The target is the small ribosomal subunit protein uS17 from Borreliella burgdorferi. Its binding site is a lysine-rich set of strands and neighboring loops, which a 94-residue minibinder meets mainly through its first strand and third helix.

Target sequence: MARENKKELIGKVVSDKMSKTIVVEIVQRKMHPIYHKYLKVSKKVKAHDEKEVSKVGDKVKIIEVRPISKDKRWSLVEVLEKLK

Starting binder sequence: GEEEDDEDDIVITIEEVEDENGKELMFRVTLRAPSGDVITGVYSKEQSLEVVLSAFSRNGYNVSAFDREAYRNMDESDAADMLVKFLEDVYDNQ

This is the structural model for those sequences.
């Protein structure tokens, strides 16, 4: 019996154009320890949204799942905040 | 009124995309750096490594310590996370 620690991420929906699939952006910023400048890294991943309940601009929680396809390995857990 | 990134920032976006056959994870990379680097393209795992590391090198960072063998042996999504972690460490310590 395998026990896995599934990652959960929080991000913003940046695309909802695909059937049952959203693109979620997770942003990280790291400030340089000496100067006032940043490294900003954004990762965009595809998540499955079976019921199509999320829209662009929504803040969502997604969870790592077995890959549905090579680039879809996340699933929508819940919408945390609607844009409107 | 949107708050914009400073021109001194390094800004990277990595989007996971499938190749046309759905067999391989590819990366749409956009990158802007103070050196004047502007990168936009869709790359394989190996190509994305080189374009990103080269950009960091041009901006004065030593990227020679990156474990290329480990990267090659990881699945694409994990490899991208390893690369990002390395870049953050380099940025923090150099």
């Amino acid at each position: 019996m395998a026990r896995e620690n599934k990652k959960e991420l929080i991000g913003k929906v940046v695309s909802d154009k695909m059937s049952k699939t959203i693109v979620v952006e997770i942003v990280q910023r790291k400030m340089h320890p000496i100067y006032h400048k940043y490294l900003k890294v954004s990762k965009k991943v595809k998540a499955h949204d079976e019921k199509e309940v999320s829209k662009v601009g929504d803040k969502v929680k997604i969870i790592e799942v077995r890959p549905i396809s090579k680039d879809k390995r996340w699933s929508l857990v819940e919408v945390l905040e609607k844009l409107k | 009124g949107e708050e914009e990134d400073d021109e001194d920032d390094i800004v990277i976006t990595i989007e996971e995309v499938e190749d046309e056959n759905g067999k391989e994870l590819m990366f749409r990379v956009t990158l802007r750096a103070p050196s004047g680097d502007v990168i936009t393209g869709v790359y394989s795992k190996e190509q994305s490594l080189e374009v990103v590391l080269s950009a960091f090198s041009r901006n004065g960072y030593n990227v020679s310590a990156f474990d290329r063998e480990a990267y090659r042996n990881m699945d694409e999504s994990d490899a991208a996370d390893m690369l990002v972690k390395f870049l953050e460490d380099v940025y923090d310590n150099q």

All structures and binding outcomes described here come from computation, and none has been measured. Each candidate carries substitutions in the binder and is compared with the parent sequence, meaning the best design up to that point.

For the I12D variant, the predicted strength of binding shrinks sharply. I12 lies in the binder's first strand, where its backbone hydrogen-bonds to target K40 and S42. With aspartate there, the complex cannot be modelled reliably. Aspartate is charged and a poor strand former, so it may undermine that pairing.

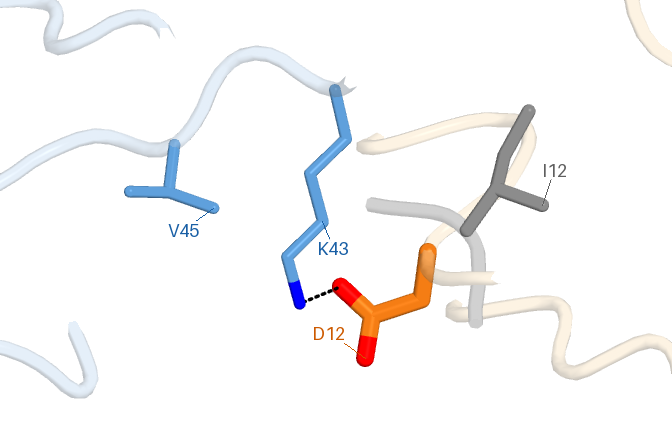
I12D near target K43 and V45, with the old binder laid onto the new pose; the old side chain is gray, the new one orange and target residues blue. These views use one predicted model apiece and draw its polar contacts as dashes; the description keeps to bonds found in a majority of the models.

I12L is evaluated for its effect on binding, and the prediction is strongly favorable. Leucine keeps the backbone bonds to target K40 and S42 and adds packing against V41, suggesting that its shape reaches this nonpolar surface better than isoleucine's does. In the binder's N-terminal loop, E7 now pairs with target Y38 and D8 forms a salt bridge with target R29, while D5 lets go of target K40. This candidate becomes the parent sequence.

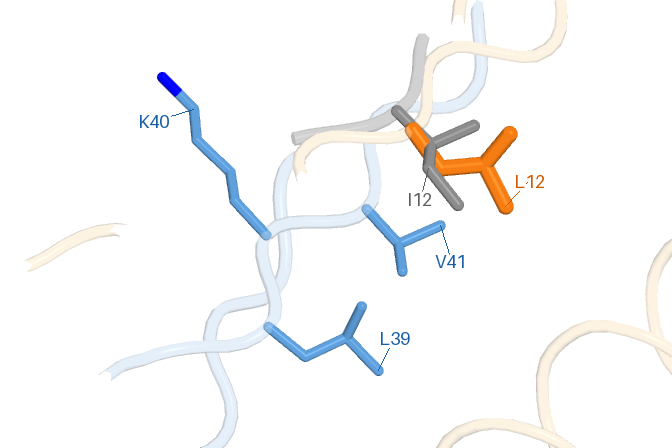
I12L beside target L39, K40 and V41.

If E15D is engineered into the binder, the target is expected to find it a looser partner. E15, in the first strand, rests against target K44. Aspartate adds a salt bridge and a hydrogen bond to that lysine, but binder I14 loses its backbone bond to it, and binder E16 loses its salt bridge to target K43. The shorter side chain may gain its contacts at its neighbors' expense.

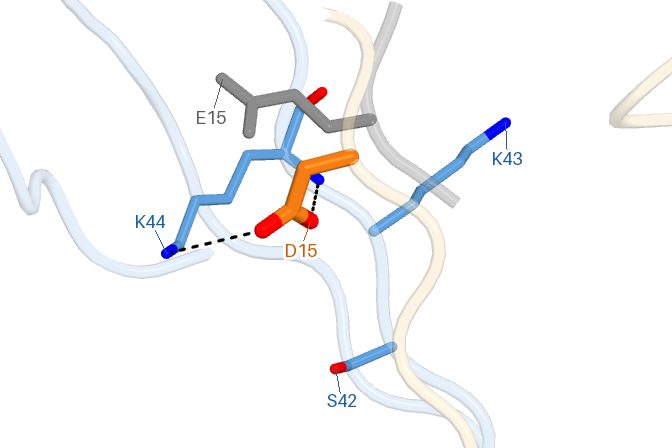
E15D with target S42, K43 and K44.

Y91Q greatly weakens predicted binding. Y91, in the third helix, nestles among target K30, M31, H32, Y38 and L39 and hydrogen-bonds to the K37 backbone. With glutamine the binder shifts, and the new side chain only grazes target K40 and V41. The broad ring probably anchors this end of the interface.

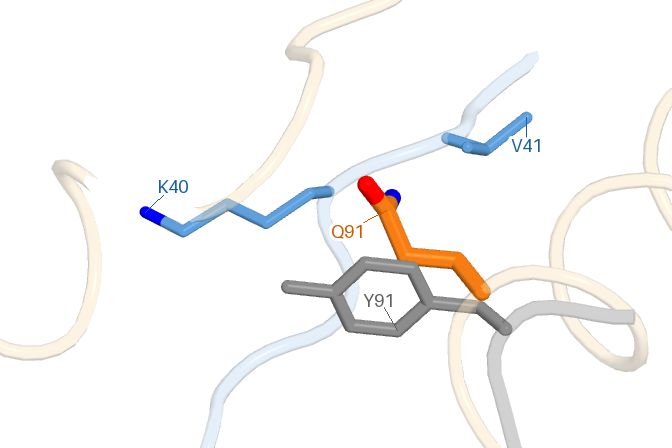
Y91Q near target K40 and V41, with the old binder laid onto the new pose.

For the E7P/E88L variant, the computed strength of binding stays about the same. Proline, which has no backbone NH, gives up the pairing of binder loop residue E7 with target Y38. In the third helix, leucine packs against target Q28 and L39, which E88 only brushes. A loss and a gain may cancel, and the parent sequence is kept.

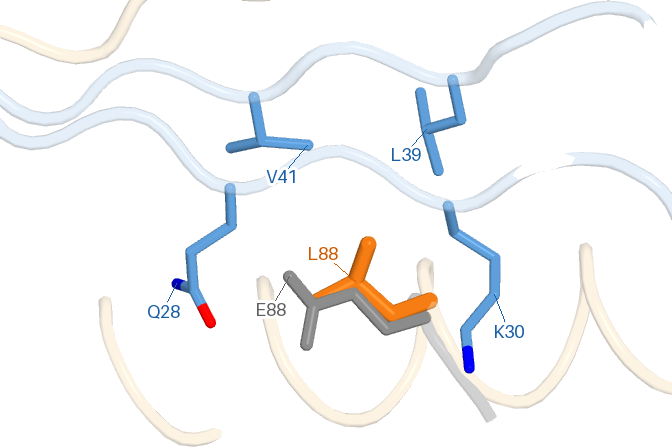
E88L among target Q28, K30, L39 and V41.

The binding prediction for E16Y/D92M is strongly unfavorable. Binder E16 makes a salt bridge with target K43 and a backbone bond with K44; tyrosine lies against K43 and V45 but makes neither. Methionine at helix position 92 keeps the contact with target K30 and adds P33. The lost polar bonds on the strand are a plausible cause, though the two substitutions are not separated.

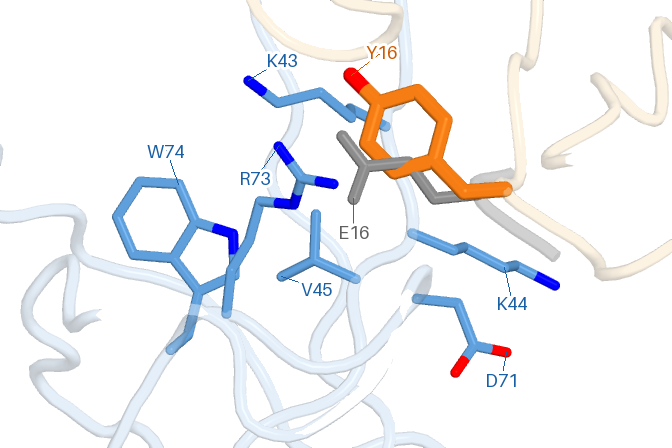
E16Y with target K43, K44, V45, D71, R73 and W74.

With V11D/Y91S built in, the binder is predicted to be a much looser partner. Aspartate at strand position 11 still touches target K40, as valine does. Serine at 91 hardly reaches target K30 and H32, leaving the tyrosine's site largely empty. This agrees with Y91Q, although the aspartate could also weaken the strand.

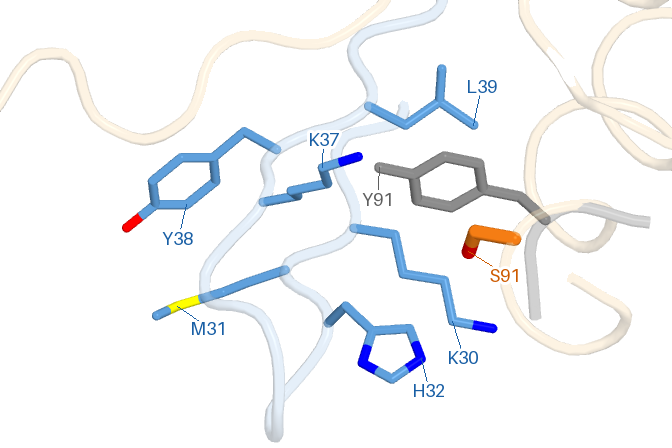
Y91S facing target K30, M31, H32, K37, Y38 and L39.

I10D/E88N severely weakens modelled binding. In the parent sequence, strand residue I10 packs against target L39 and pairs with the K40 backbone, while binder E88 makes only glancing contact. The candidate has no dependable bound structure. A charge placed against nonpolar L39 is a likely problem, but asparagine's share is unknown.

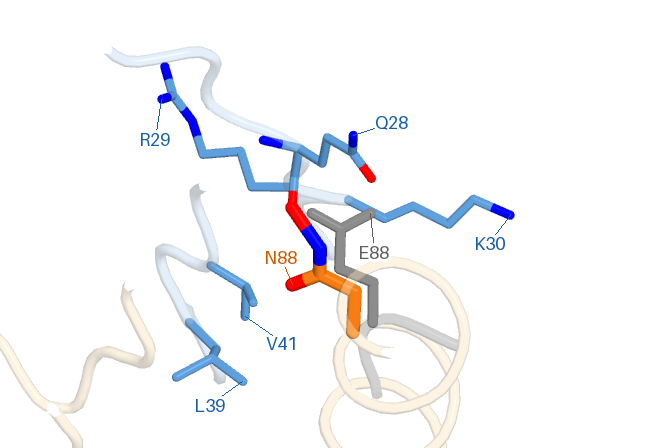
E88N near target Q28, K30, L39 and V41, with the old binder laid onto the new pose.

For the E15W variant, the expected strength of binding falls steeply. The glutamate that lies along target K44 gives way to a bulky, uncharged ring, and no trustworthy pose results. Tryptophan may fit poorly beside the lysine, but there are no new contacts from which to judge.

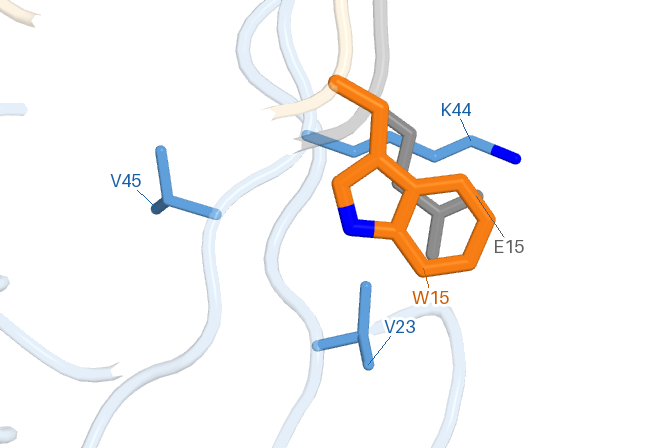
E15W near target V23, K44 and V45.

E15Q is evaluated for binding, and the computed call is unfavorable. Glutamine retains glutamate's length and its packing against target K44, yet binder E16 loses its salt bridge to target K43, its backbone bond to K44 and its contact with V45. Together with E15D and E15W, this suggests that position 15 needs both the charge and the reach of glutamate.

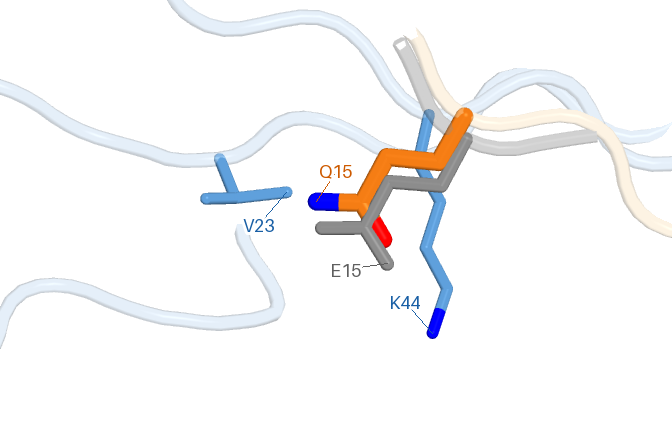
E15Q beside target V23 and K44.

If E7P/D92A is introduced, the target is predicted to find the binder a looser partner. Proline again removes position 7's pairing with target Y38. Alanine at 92 still touches target K30 but offers the lysine no negative charge. Either change could contribute, and here there is no added packing at position 88 to compensate.

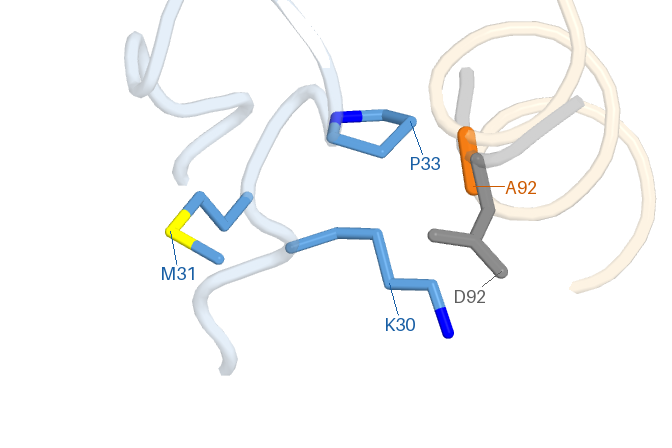
D92A with target K30, M31 and P33.

E88L alone slightly improves predicted binding. Where glutamate skims target Q28, K30 and L39, leucine settles against Q28 and L39, presumably because a nonpolar side chain better suits the surface around L39. The result also implies that proline carries a small cost in E7P/E88L. E88L joins I12L in the parent sequence.

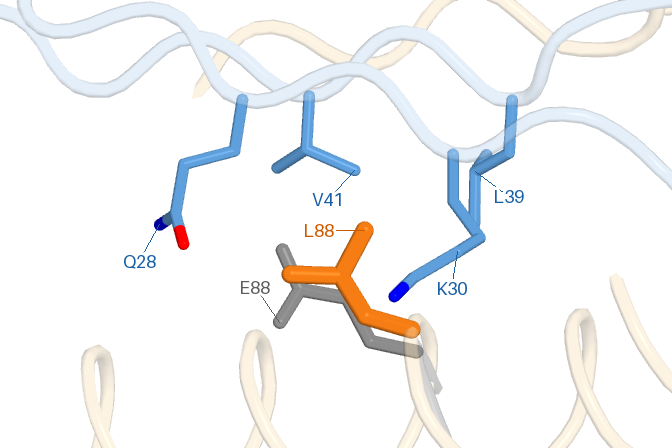
E88L with target Q28, K30, L39 and V41.

For the E76P/D92E variant, the modelled strength of binding grows slightly. Position 76, at the start of the third helix, has no lasting target contact as either residue, and glutamate at 92 touches target K30 as aspartate does. Binder L88 now also reaches target K30 and V41. Proline may steady the helix start, or the longer acid may better suit K30, but neither is tested alone. Both are carried forward.

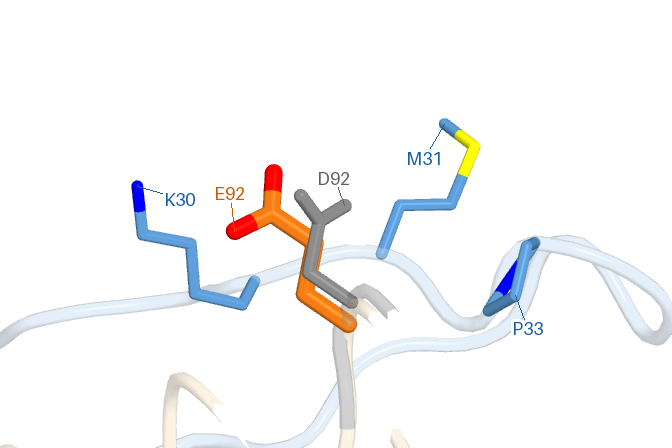
D92E beside target K30, M31 and P33.

Y91H is assessed for its effect on binding, and the prediction is neutral. Histidine keeps tyrosine's packing against target K30, M31, H32 and L39, though not K37 and Y38, and hydrogen-bonds to the backbones of K30, H32, K37 and L39. A smaller aromatic ring with polar atoms thus appears able to fill the role. The parent sequence retains tyrosine.

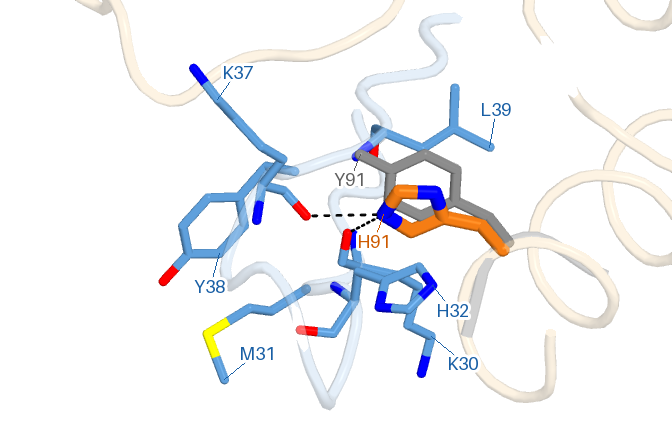
Y91H among target K30, M31, H32, K37, Y38 and L39.

Engineering in T13Q is expected to make the binder a looser partner. T13, in the first strand, lies against target S42 and K44. Glutamine hydrogen-bonds to S42 but gives up that packing, and binder E16 loses its salt bridge to target K43. Threonine's branched, strand-favoring shape may be worth more than the new bond.

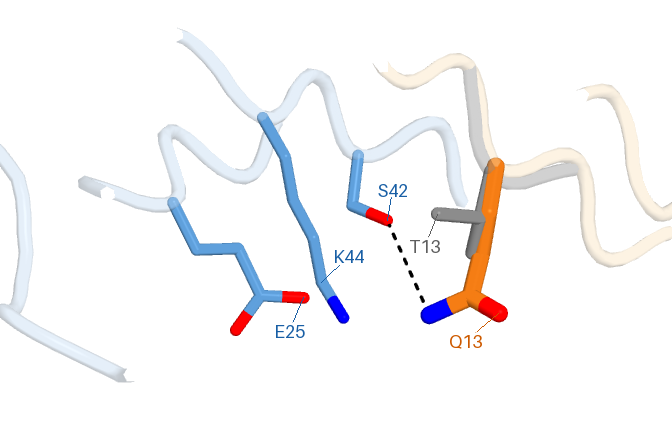
T13Q with target E25, S42 and K44.

D8N has essentially no effect on predicted binding. Asparagine in this loop position stays against target K40 but loses the salt bridge to R29. Binder E7 takes over that bridge, so the acidic loop seems to have charges to spare. The substitution is not carried forward.

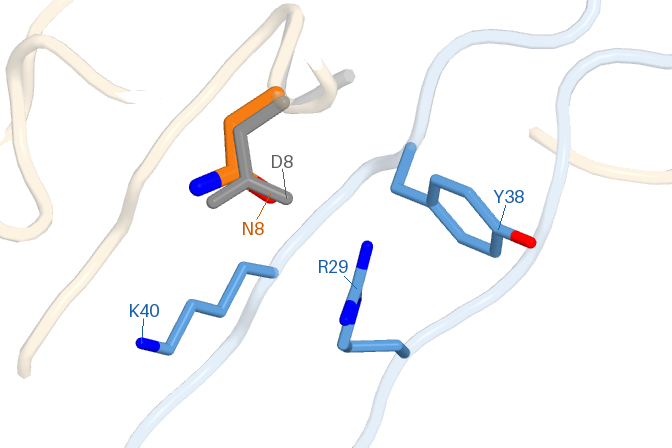
D8N near target R29, Y38 and K40.

For the E18D variant, the computed strength of binding shrinks. E18, at the far end of the first strand, reaches a target loop and hydrogen-bonds to S69 and the K70 backbone. Aspartate loses both and bonds to the backbone of target D71 instead, while remaining near that residue's like charge. It is probably too short to make the original bonds.

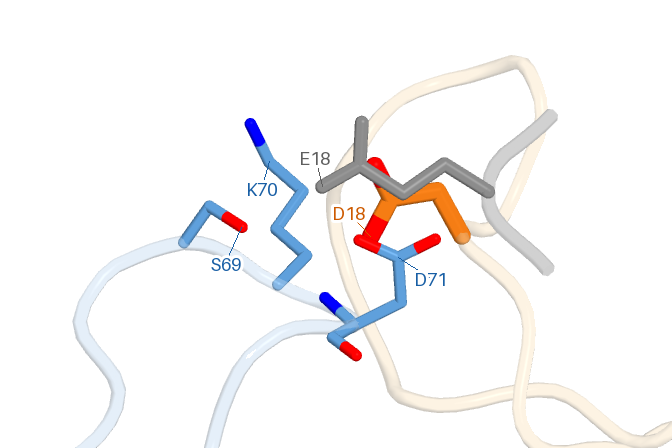
E18D beside target S69, K70 and D71.

The binding prediction for L88Y is slightly unfavorable. Tyrosine covers the same target residues as leucine (Q28, K30, L39 and V41) and adds hydrogen bonds to the Q28 and V41 backbones. These contacts do not explain the decline, though binder Y91 loses touch with target K30, which could reflect crowding.

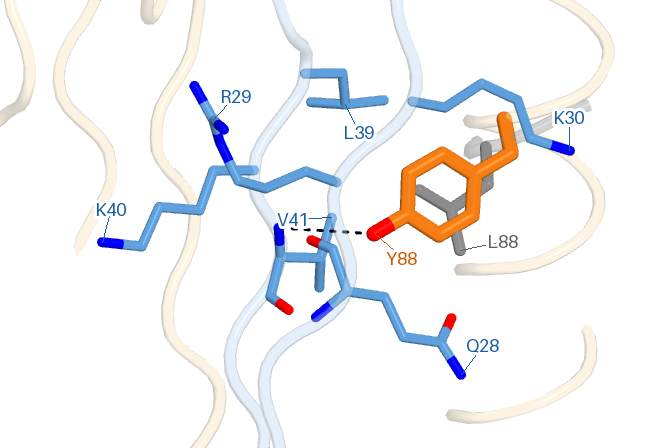
L88Y among target Q28, R29, K30, L39, K40 and V41.

If T13E/Y91V is engineered in, the target is predicted to find the binder a far looser partner. Glutamate at 13 keeps the packing against target S42 and K44 and gains a salt bridge with K44, but sits near the like charge of target E25. Valine at 91 touches only target Y38 and L39, abandoning K30, M31, H32 and K37. Losing the ring fits the other results at 91, although both substitutions may contribute.

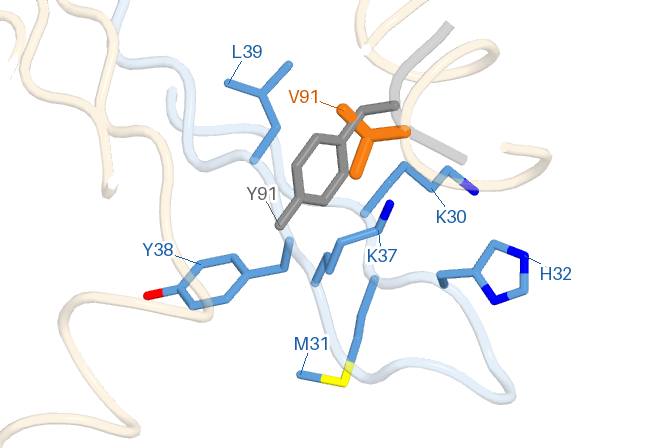
Y91V facing target K30, M31, H32, K37, Y38 and L39.

The best design overall is I12L/E76P/E88L/D92E. It is predicted to bind far better than the starting sequence, and its interface is modelled with confidence.

Final binder sequence: GEEEDDEDDIVLTIEEVEDENGKELMFRVTLRAPSGDVITGVYSKEQSLEVVLSAFSRNGYNVSAFDREAYRNMDPSDAADMLVKFLLDVYENQ

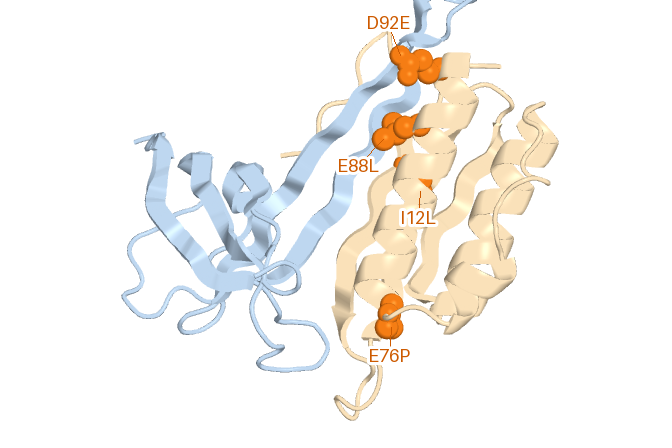
The whole final complex, with the target pale blue, the binder pale orange and the side chains that differ from the start as orange spheres.

The predictions favor a binder whose first strand, from positions 10 to 16, pairs backbone to backbone with target K40 through K44. Along it they prefer nonpolar side chains at 10 and 12 against target L39 and V41, with leucine at 12 giving the largest gain, and threonine at 13. Full-length glutamates suit 15 beside target K44 and 18 at the target's S69 to D71 loop, and probably also 16 opposite target K43. The evidence for positions 10 and 16 comes only from paired substitutions.

On the binder's third helix, the predictions favor an aromatic ring capable of hydrogen bonding at 91, either tyrosine or histidine, in the site formed by target K30 to H32 and K37 to L39. Leucine at 88 adds a little, as does proline at 76 combined with glutamate at 92. The acidic N-terminal loop appears more forgiving, at least at position 8. The changes to avoid are aspartate at the strand's nonpolar positions, shortening or neutralizing its glutamates, and removing the ring at 91. An extra hydrogen bond or salt bridge is no assurance of better predicted binding when nearby packing or strand pairing is lost.